# Design review: a nanobody against Arabidopsis glycosyltransferase family protein 64 C3

The target is glycosyltransferase family protein 64 C3 from Arabidopsis thaliana. The site combines helices rich in charged side chains with neighboring loops.

Target sequence: DPDPCDATNQREFQKLRSDQITVLINGYSEYRIPLLQTIVASYSSSSIVSSILVLWGNPSTPDQLLDQLYQNLTQYSPGSASISLIQQSSSSLNARFLPRSSVDTRAVLICDDDVEIDQRSLEFAFSVWKSNPDRLVGTFVRSHGFDLQGKEWIYTVHPDKYSIVLTKFMMMKQDYLFEYSCKGGVEMEEMRMIVDQMRNCEDILMNFVAADRLRAGPIMVGAERVRDWGDARNEEVEERVRDVGLSSRRVEHRKRRGNCIREFHRVMGKMPLMYSYGKVVNSVGEQGLCRKAGKLVFCDRD

Starting nanobody (VHH): QVQLQESGGGLVQPGGSLRLSCAASGFTFSDYWMSWVRQAPGEGREWVSDISGSGGYTYYADSVKGRFTIARDNVKNTLYLLMDSLKSDDTAVYYCARELYYDSRGEGYFDYWGQGTQVTVSS

All structures and binding effects described here are computed, not measured. Numbering runs sequentially along each chain rather than following an antibody scheme.

At the start, binder Trp33 rests against target Met198, Arg199 and Arg256, while binder Asp50 and Glu99 form salt bridges with target Arg249 and Arg256.

## D103G

Binder Asp103, in CDR3, has no lasting contact with the target. Replacing it with glycine is expected to help, and this mutant becomes the best design so far.

Glycine also lacks a steady partner, but binder Glu107 gains a salt bridge to target Arg250, and binder Tyr109 meets target Arg32. The benefit may be indirect, with a more flexible, less acidic loop placing its other residues better.

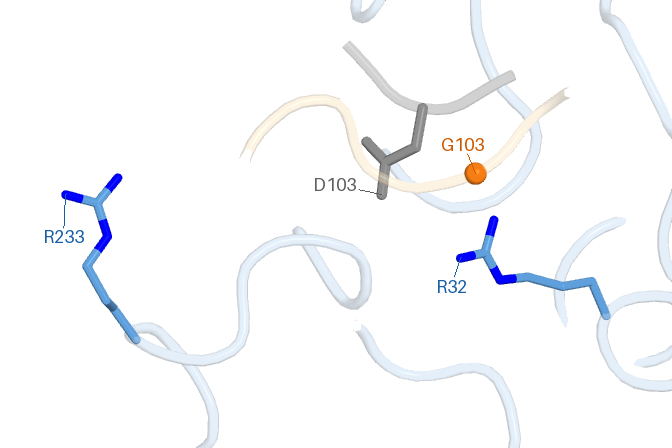
D103G near target Arg32 and Arg233, with the old side chain in gray, the new residue in orange and target residues in blue. These views use one predicted model apiece and draw its polar contacts as dashes; the text goes by what most predictions agree on, which may be fewer bonds.

## Y32Q/Y59W

In CDR1, binder Tyr32 hydrogen-bonds to target Tyr28 and touches Arg199. In CDR2, Tyr59 lies against target Glu252, Lys255 and Arg256 and hydrogen-bonds to Asn259. The pair is expected to hurt badly and is dropped.

The pose shifts, with Gln32 bonding to target Arg199 and Trp59 covering target Lys255, Arg256 and Asn259. Binder Trp33 loses its hydrogen bond to target Met198 and its contact with Arg256. The larger ring may displace the binder, although the glutamine could also be responsible.

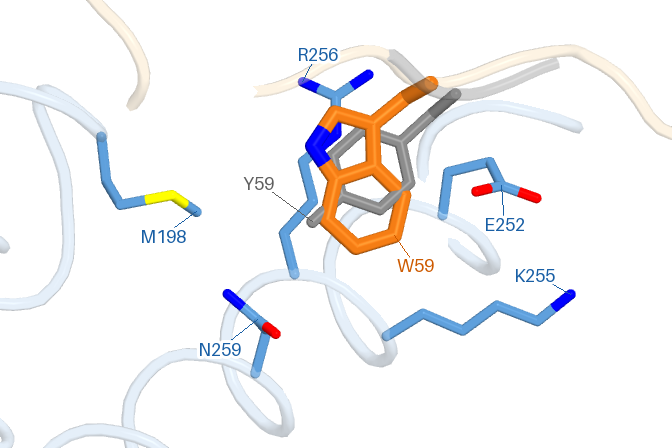
Y59W beside target Glu252, Lys255, Arg256 and Asn259.

## G103D/R105G

Binder Gly103 has no regular partner, while its CDR3 neighbor Arg105 forms a salt bridge with target Asp112. These mutations are expected to hurt, though with some doubt, and are not kept.

The backbone of Asp103 bonds to target His253, Gly105 only grazes the surface, and binder Tyr109 loses its hydrogen bond to target Gly230. Restoring the aspartate plausibly undoes the earlier gain.

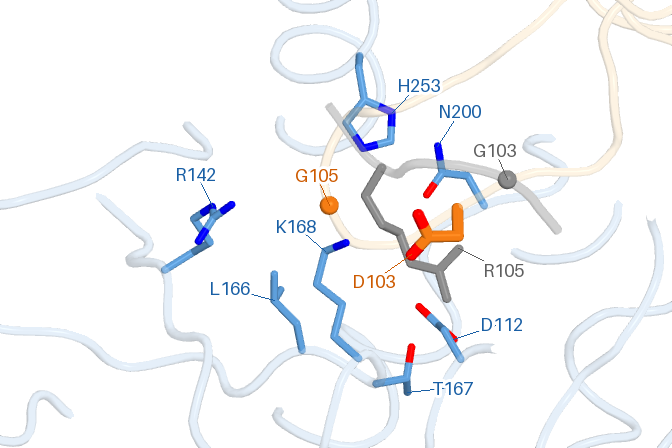
G103D/R105G with target Asp112, Arg142, Lys168 and His253.

## G103D/S104D/R105S

Of these three CDR3 residues, only Arg105 holds the target steadily, through target Asp112. The prediction is that the combination hurts, so the best design so far stands.

Binder Asp104 pairs with target Arg142 and Tyr155, and binder Ser105 bonds to target Lys168. However, the shifted pose puts binder Asp103 near target Asp112 and takes binder Tyr102 off target Asn26 and Tyr28. Repulsion and lost packing may outweigh the new bonds.

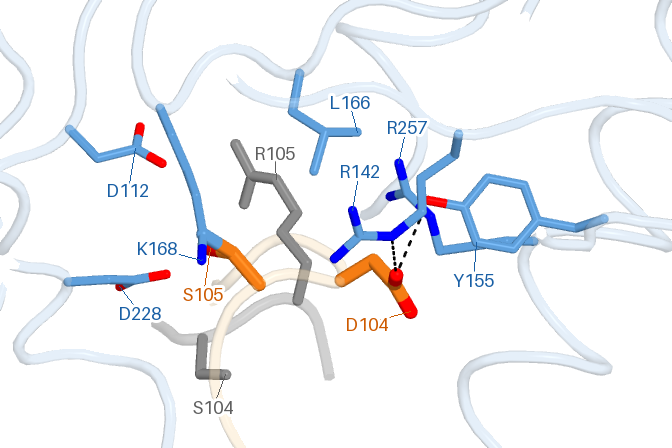
S104D and R105S among target Asp112, Arg142, Tyr155 and Lys168.

## G103D/R105Y

Aspartate replaces the unengaged binder Gly103, and tyrosine replaces the arginine that pairs with target Asp112. This mutant is expected to hurt binding and is set aside.

Tyr105 lies against target Arg142, Lys168 and Asp231 in an altered pose. Binder Asp103 approaches another acid, target Asp114, and binder Tyr102 again leaves target Asn26 and Tyr28. The recurring aspartate is a likelier culprit than any particular replacement at position 105.

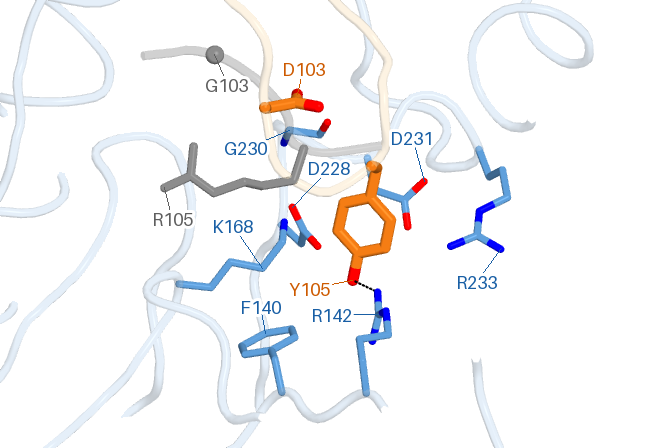
G103D/R105Y near target Arg142, Lys168 and Asp231.

## R105G/G106S

Binder Arg105 bridges to target Asp112, while binder Gly106 only brushes target Arg249 and His253. Changing both is expected to help slightly, and both mutations carry forward.

The backbones of Gly105 and Ser106 now hydrogen-bond to target His253, although binder Tyr109 loses its bond to target Gly230. A closer main-chain fit may compensate for the missing salt bridge.

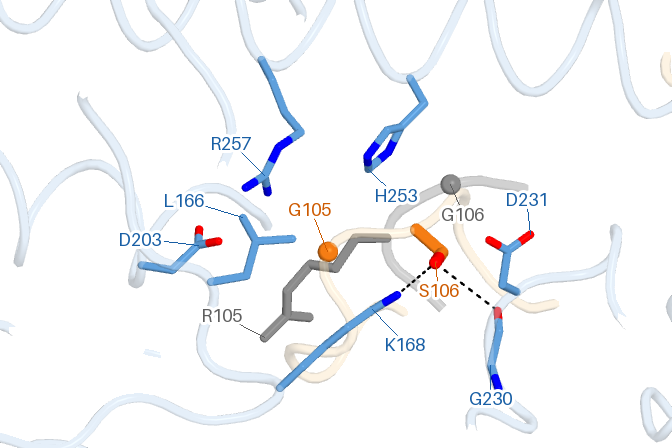
R105G/G106S with target Gly230, His253 and Arg257.

## L100P

Binder Leu100, in CDR3, sits against target Tyr28. Proline here is expected to hurt, so leucine stays.

Pro100 keeps that contact and adds a backbone hydrogen bond to target Arg199, but the pose moves and binder Ser106 loses its bond to target His253. Proline's restricted backbone may impose a less suitable loop shape.

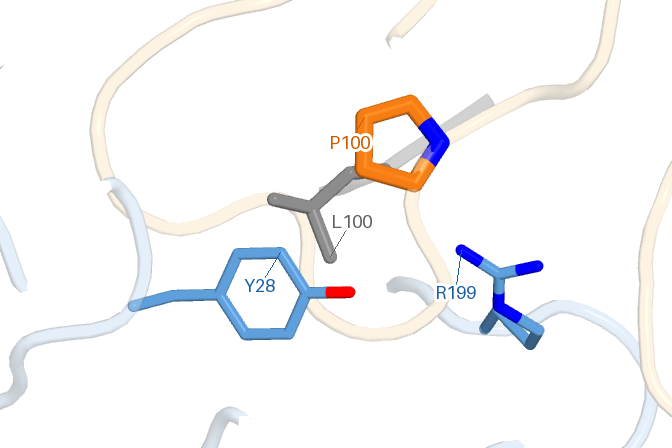
L100P beside target Tyr28 and Arg199.

## Y101L/S104G/G105D/S106K

In CDR3, Tyr101 touches target Leu93, Arg199 and Asn200 and bonds to Arg257. The binder backbone bonds to target Asp112 at position 104 and to target His253 at 105 and 106. Predicted binding is essentially unchanged, and the mutant is not adopted.

In a new pose, Leu101 contacts target Tyr28, Ser91, Leu93 and Arg199, and Gly104 bonds to target Asn200, Glu202 and Arg257. Binder Asp105 pairs with target Arg142, and binder Lys106 with target Asp112, Asp113 and Asp114. The cost of stripping water from these charges, with target Arg32 close to the lysine, may cancel the gain.

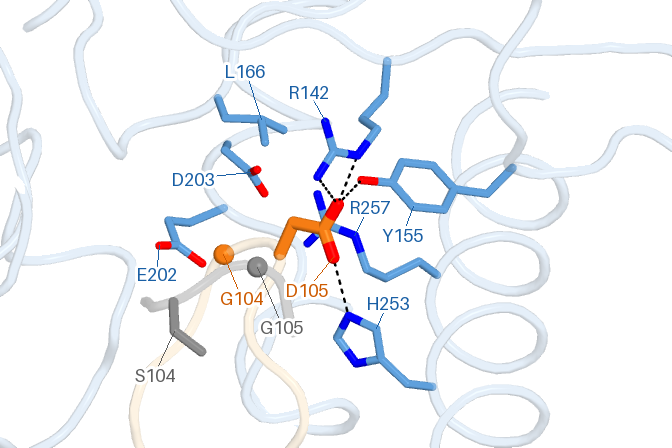
S104G and G105D near target Arg142, Glu202 and Arg257, with the old binder laid onto the new pose.

## Y59F/Y101L/S104G

Binder Tyr59 rests on target Glu252, Lys255 and Arg256. Binder Tyr101 contacts target Leu93, Arg199, Asn200 and Arg257, and the binder's Ser104 backbone bonds to target Asp112. Together, the mutations are expected to help, giving a new best design so far.

The binder repositions, with Phe59 against target Lys255, Arg256 and Asn259. Leu101 touches target Ser91 and Arg199, bonding to the latter through its backbone, while Gly104 makes only glancing contact. Binder Tyr57 gains a hydrogen bond to target Glu263 and binder Asp62 a salt bridge to target Lys255, as contacts with target Arg249 thin out. Smaller side chains may permit better seating, but no single mutation can be credited.

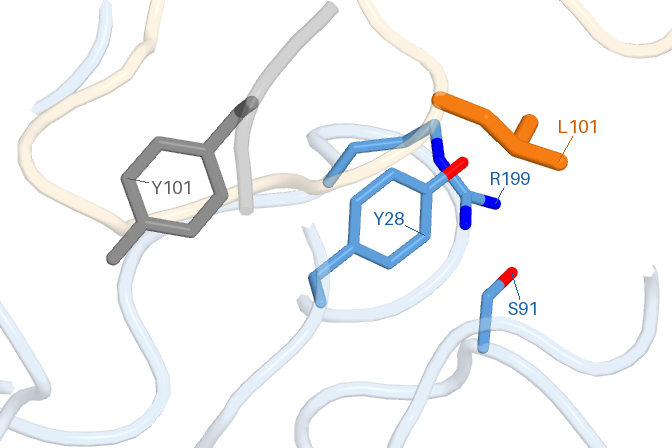
Y101L with target Tyr28, Ser91 and Arg199, the old binder superimposed on the new pose.

## Y112H

Binder Tyr112, at the end of CDR3, makes no sustained target contact. Histidine is expected to make little difference and is not retained.

His112 is equally unengaged, which probably explains the indifference despite small contact changes elsewhere.

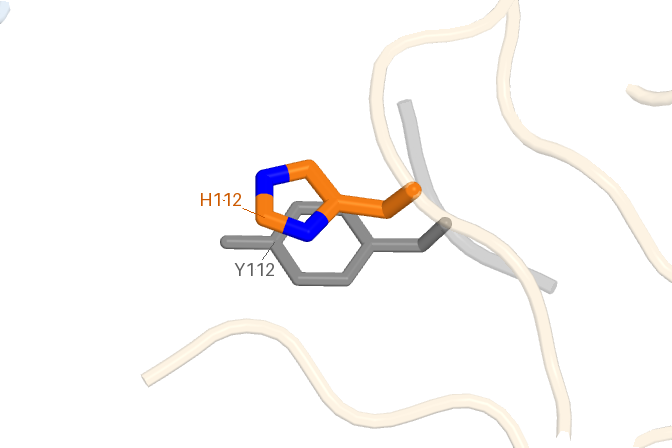
Y112H, with no target residue close enough to draw.

## G105D

Binder Gly105 has no steady partner in the best design so far. Adding aspartate is expected to hurt, and glycine remains.

Asp105 forms salt bridges with target Arg32 and Arg249, but binder Tyr57 loses its bond to target Glu263 and binder Leu101 leaves target Ser91. Similar losses occur in neutral mutants, so the contacts do not fully explain this result.

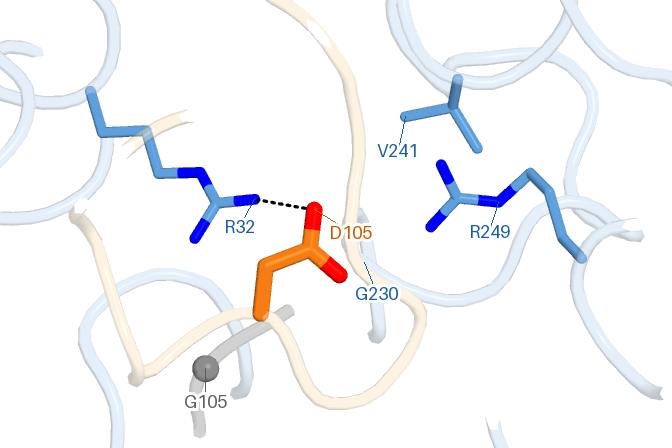
G105D near target Arg32 and Arg249.

## Y109W

Binder Tyr109, in CDR3, bonds to the backbone of target Gly230 and leans on Val241 and Arg249. Tryptophan is expected neither to help nor to hurt, so tyrosine is kept.

Trp109 gives up that hydrogen bond while extending onto target Asp231 and Ala232. The pose shifts, and binder Trp33 and Tyr57 also lose hydrogen bonds. Broader packing may simply balance the lost polar contacts.

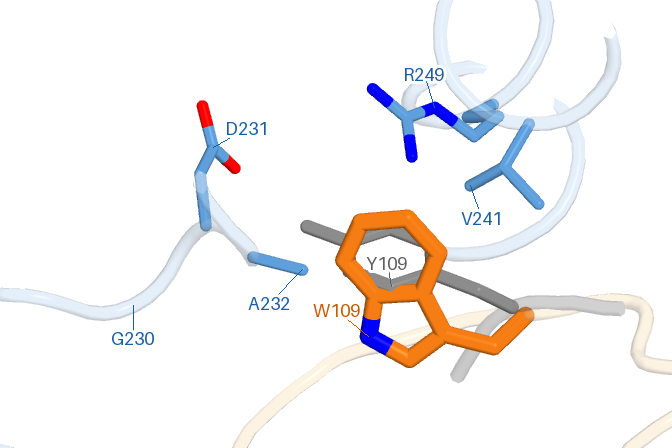
Y109W among target Gly230, Asp231, Ala232, Val241 and Arg249.

## G105D/S106K/Y112H

Binder Gly105 and Tyr112 lack steady contacts, and Ser106 skims target Asp114 and Gly230. No real change in binding is expected, and the best design so far stays.

Asp105 bridges to target Arg142 and Arg257, Lys106 reaches target Asp112, Asp113 and Asp114, and His112 remains free. Binder Leu101 loses its packing against target Ser91 and Arg199. The lysine may offset the aspartate's cost, though it is never tested alone.

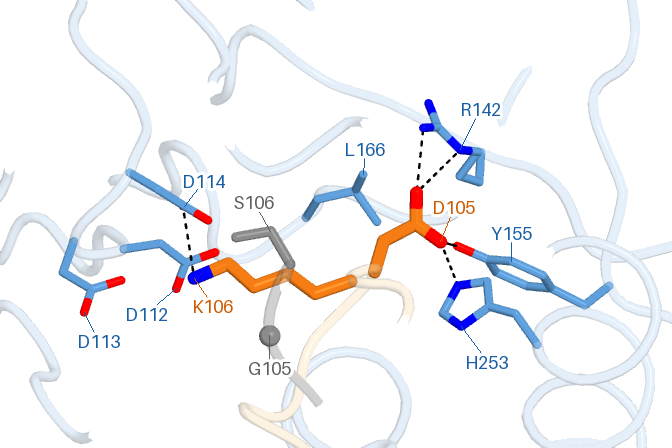
G105D and S106K near target Asp112, Asp113, Asp114 and Arg142, with the old binder overlaid on the new pose.

## D50V/Y102S/E107Y

In CDR2, binder Asp50 pairs with target Arg256 but lies against the like-charged Glu252. In CDR3, Tyr102 touches target Tyr28, and binder Glu107 has no stable partner. The mutant is expected to hurt slightly and is discarded.

In the shifted pose, Val50 touches target Glu252, Ser102 makes little contact, and Tyr107 covers target Arg249, Arg250 and His253. Binder Tyr57 leaves target Gln197 and Met198. The lost salt bridge and aromatic contacts may narrowly outweigh the new packing and relieved repulsion.

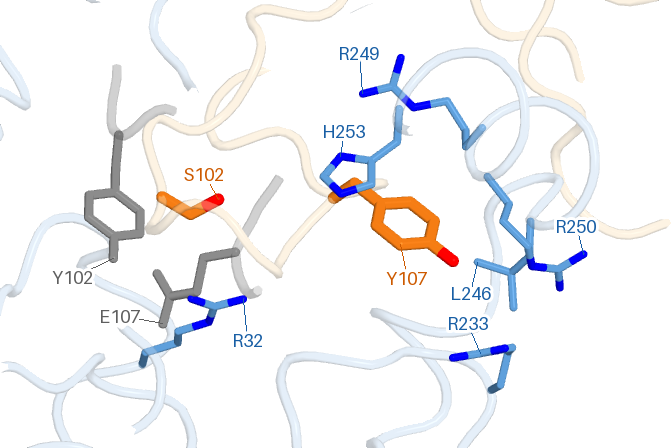
E107Y and Y102S near target Arg32, Arg249, Arg250 and His253, with the old binder placed on the new pose.

## Final design: Y59F/Y101L/D103G/S104G/R105G/G106S

The overall best design combines D103G, R105G/G106S and Y59F/Y101L/S104G. It is predicted to bind far better than the start, with a confidently modelled interface.

Final sequence: QVQLQESGGGLVQPGGSLRLSCAASGFTFSDYWMSWVRQAPGEGREWVSDISGSGGYTFYADSVKGRFTIARDNVKNTLYLLMDSLKSDDTAVYYCARELLYGGGSEGYFDYWGQGTQVTVSS

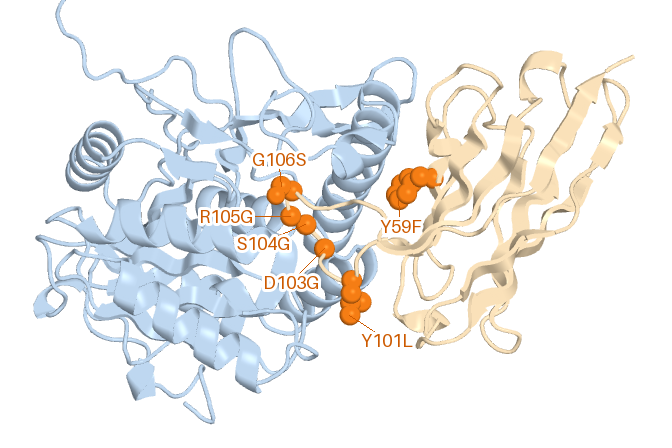
The final complex, with the target pale blue, the binder pale orange and side chains that differ from the start as orange spheres.

## What this target wants

The predictions favor aromatic side chains across the target's helices. Binder Trp33 and Tyr57 gather around target Gln197 and Met198, while binder Phe59 lies along target Lys255 and Arg256. Acids complement these rings, with binder Asp50 and Glu99 pairing with target Arg256, and binder Asp62 with target Lys255. Framework Arg45, Trp47 and Trp113 also contact the target, though they are untested by mutation.

In CDR3, the favored pattern is leucine at 100 and 101, aromatic rings at 102 and 109, and glycines at 103 to 105 followed by serine. Of the retained mutations, only D103G has a predicted benefit shown in isolation. Position 109 accepts tyrosine or tryptophan, and 112 tolerates histidine.

The predictions argue against binder Asp103, Pro100, Asp105 on its own and the Y32Q/Y59W pair, and more mildly against D50V/Y102S/E107Y. Mutants that add charged side chains at the CDR3 tip form salt bridges without improving predicted binding, so a small, uncharged tip is favored.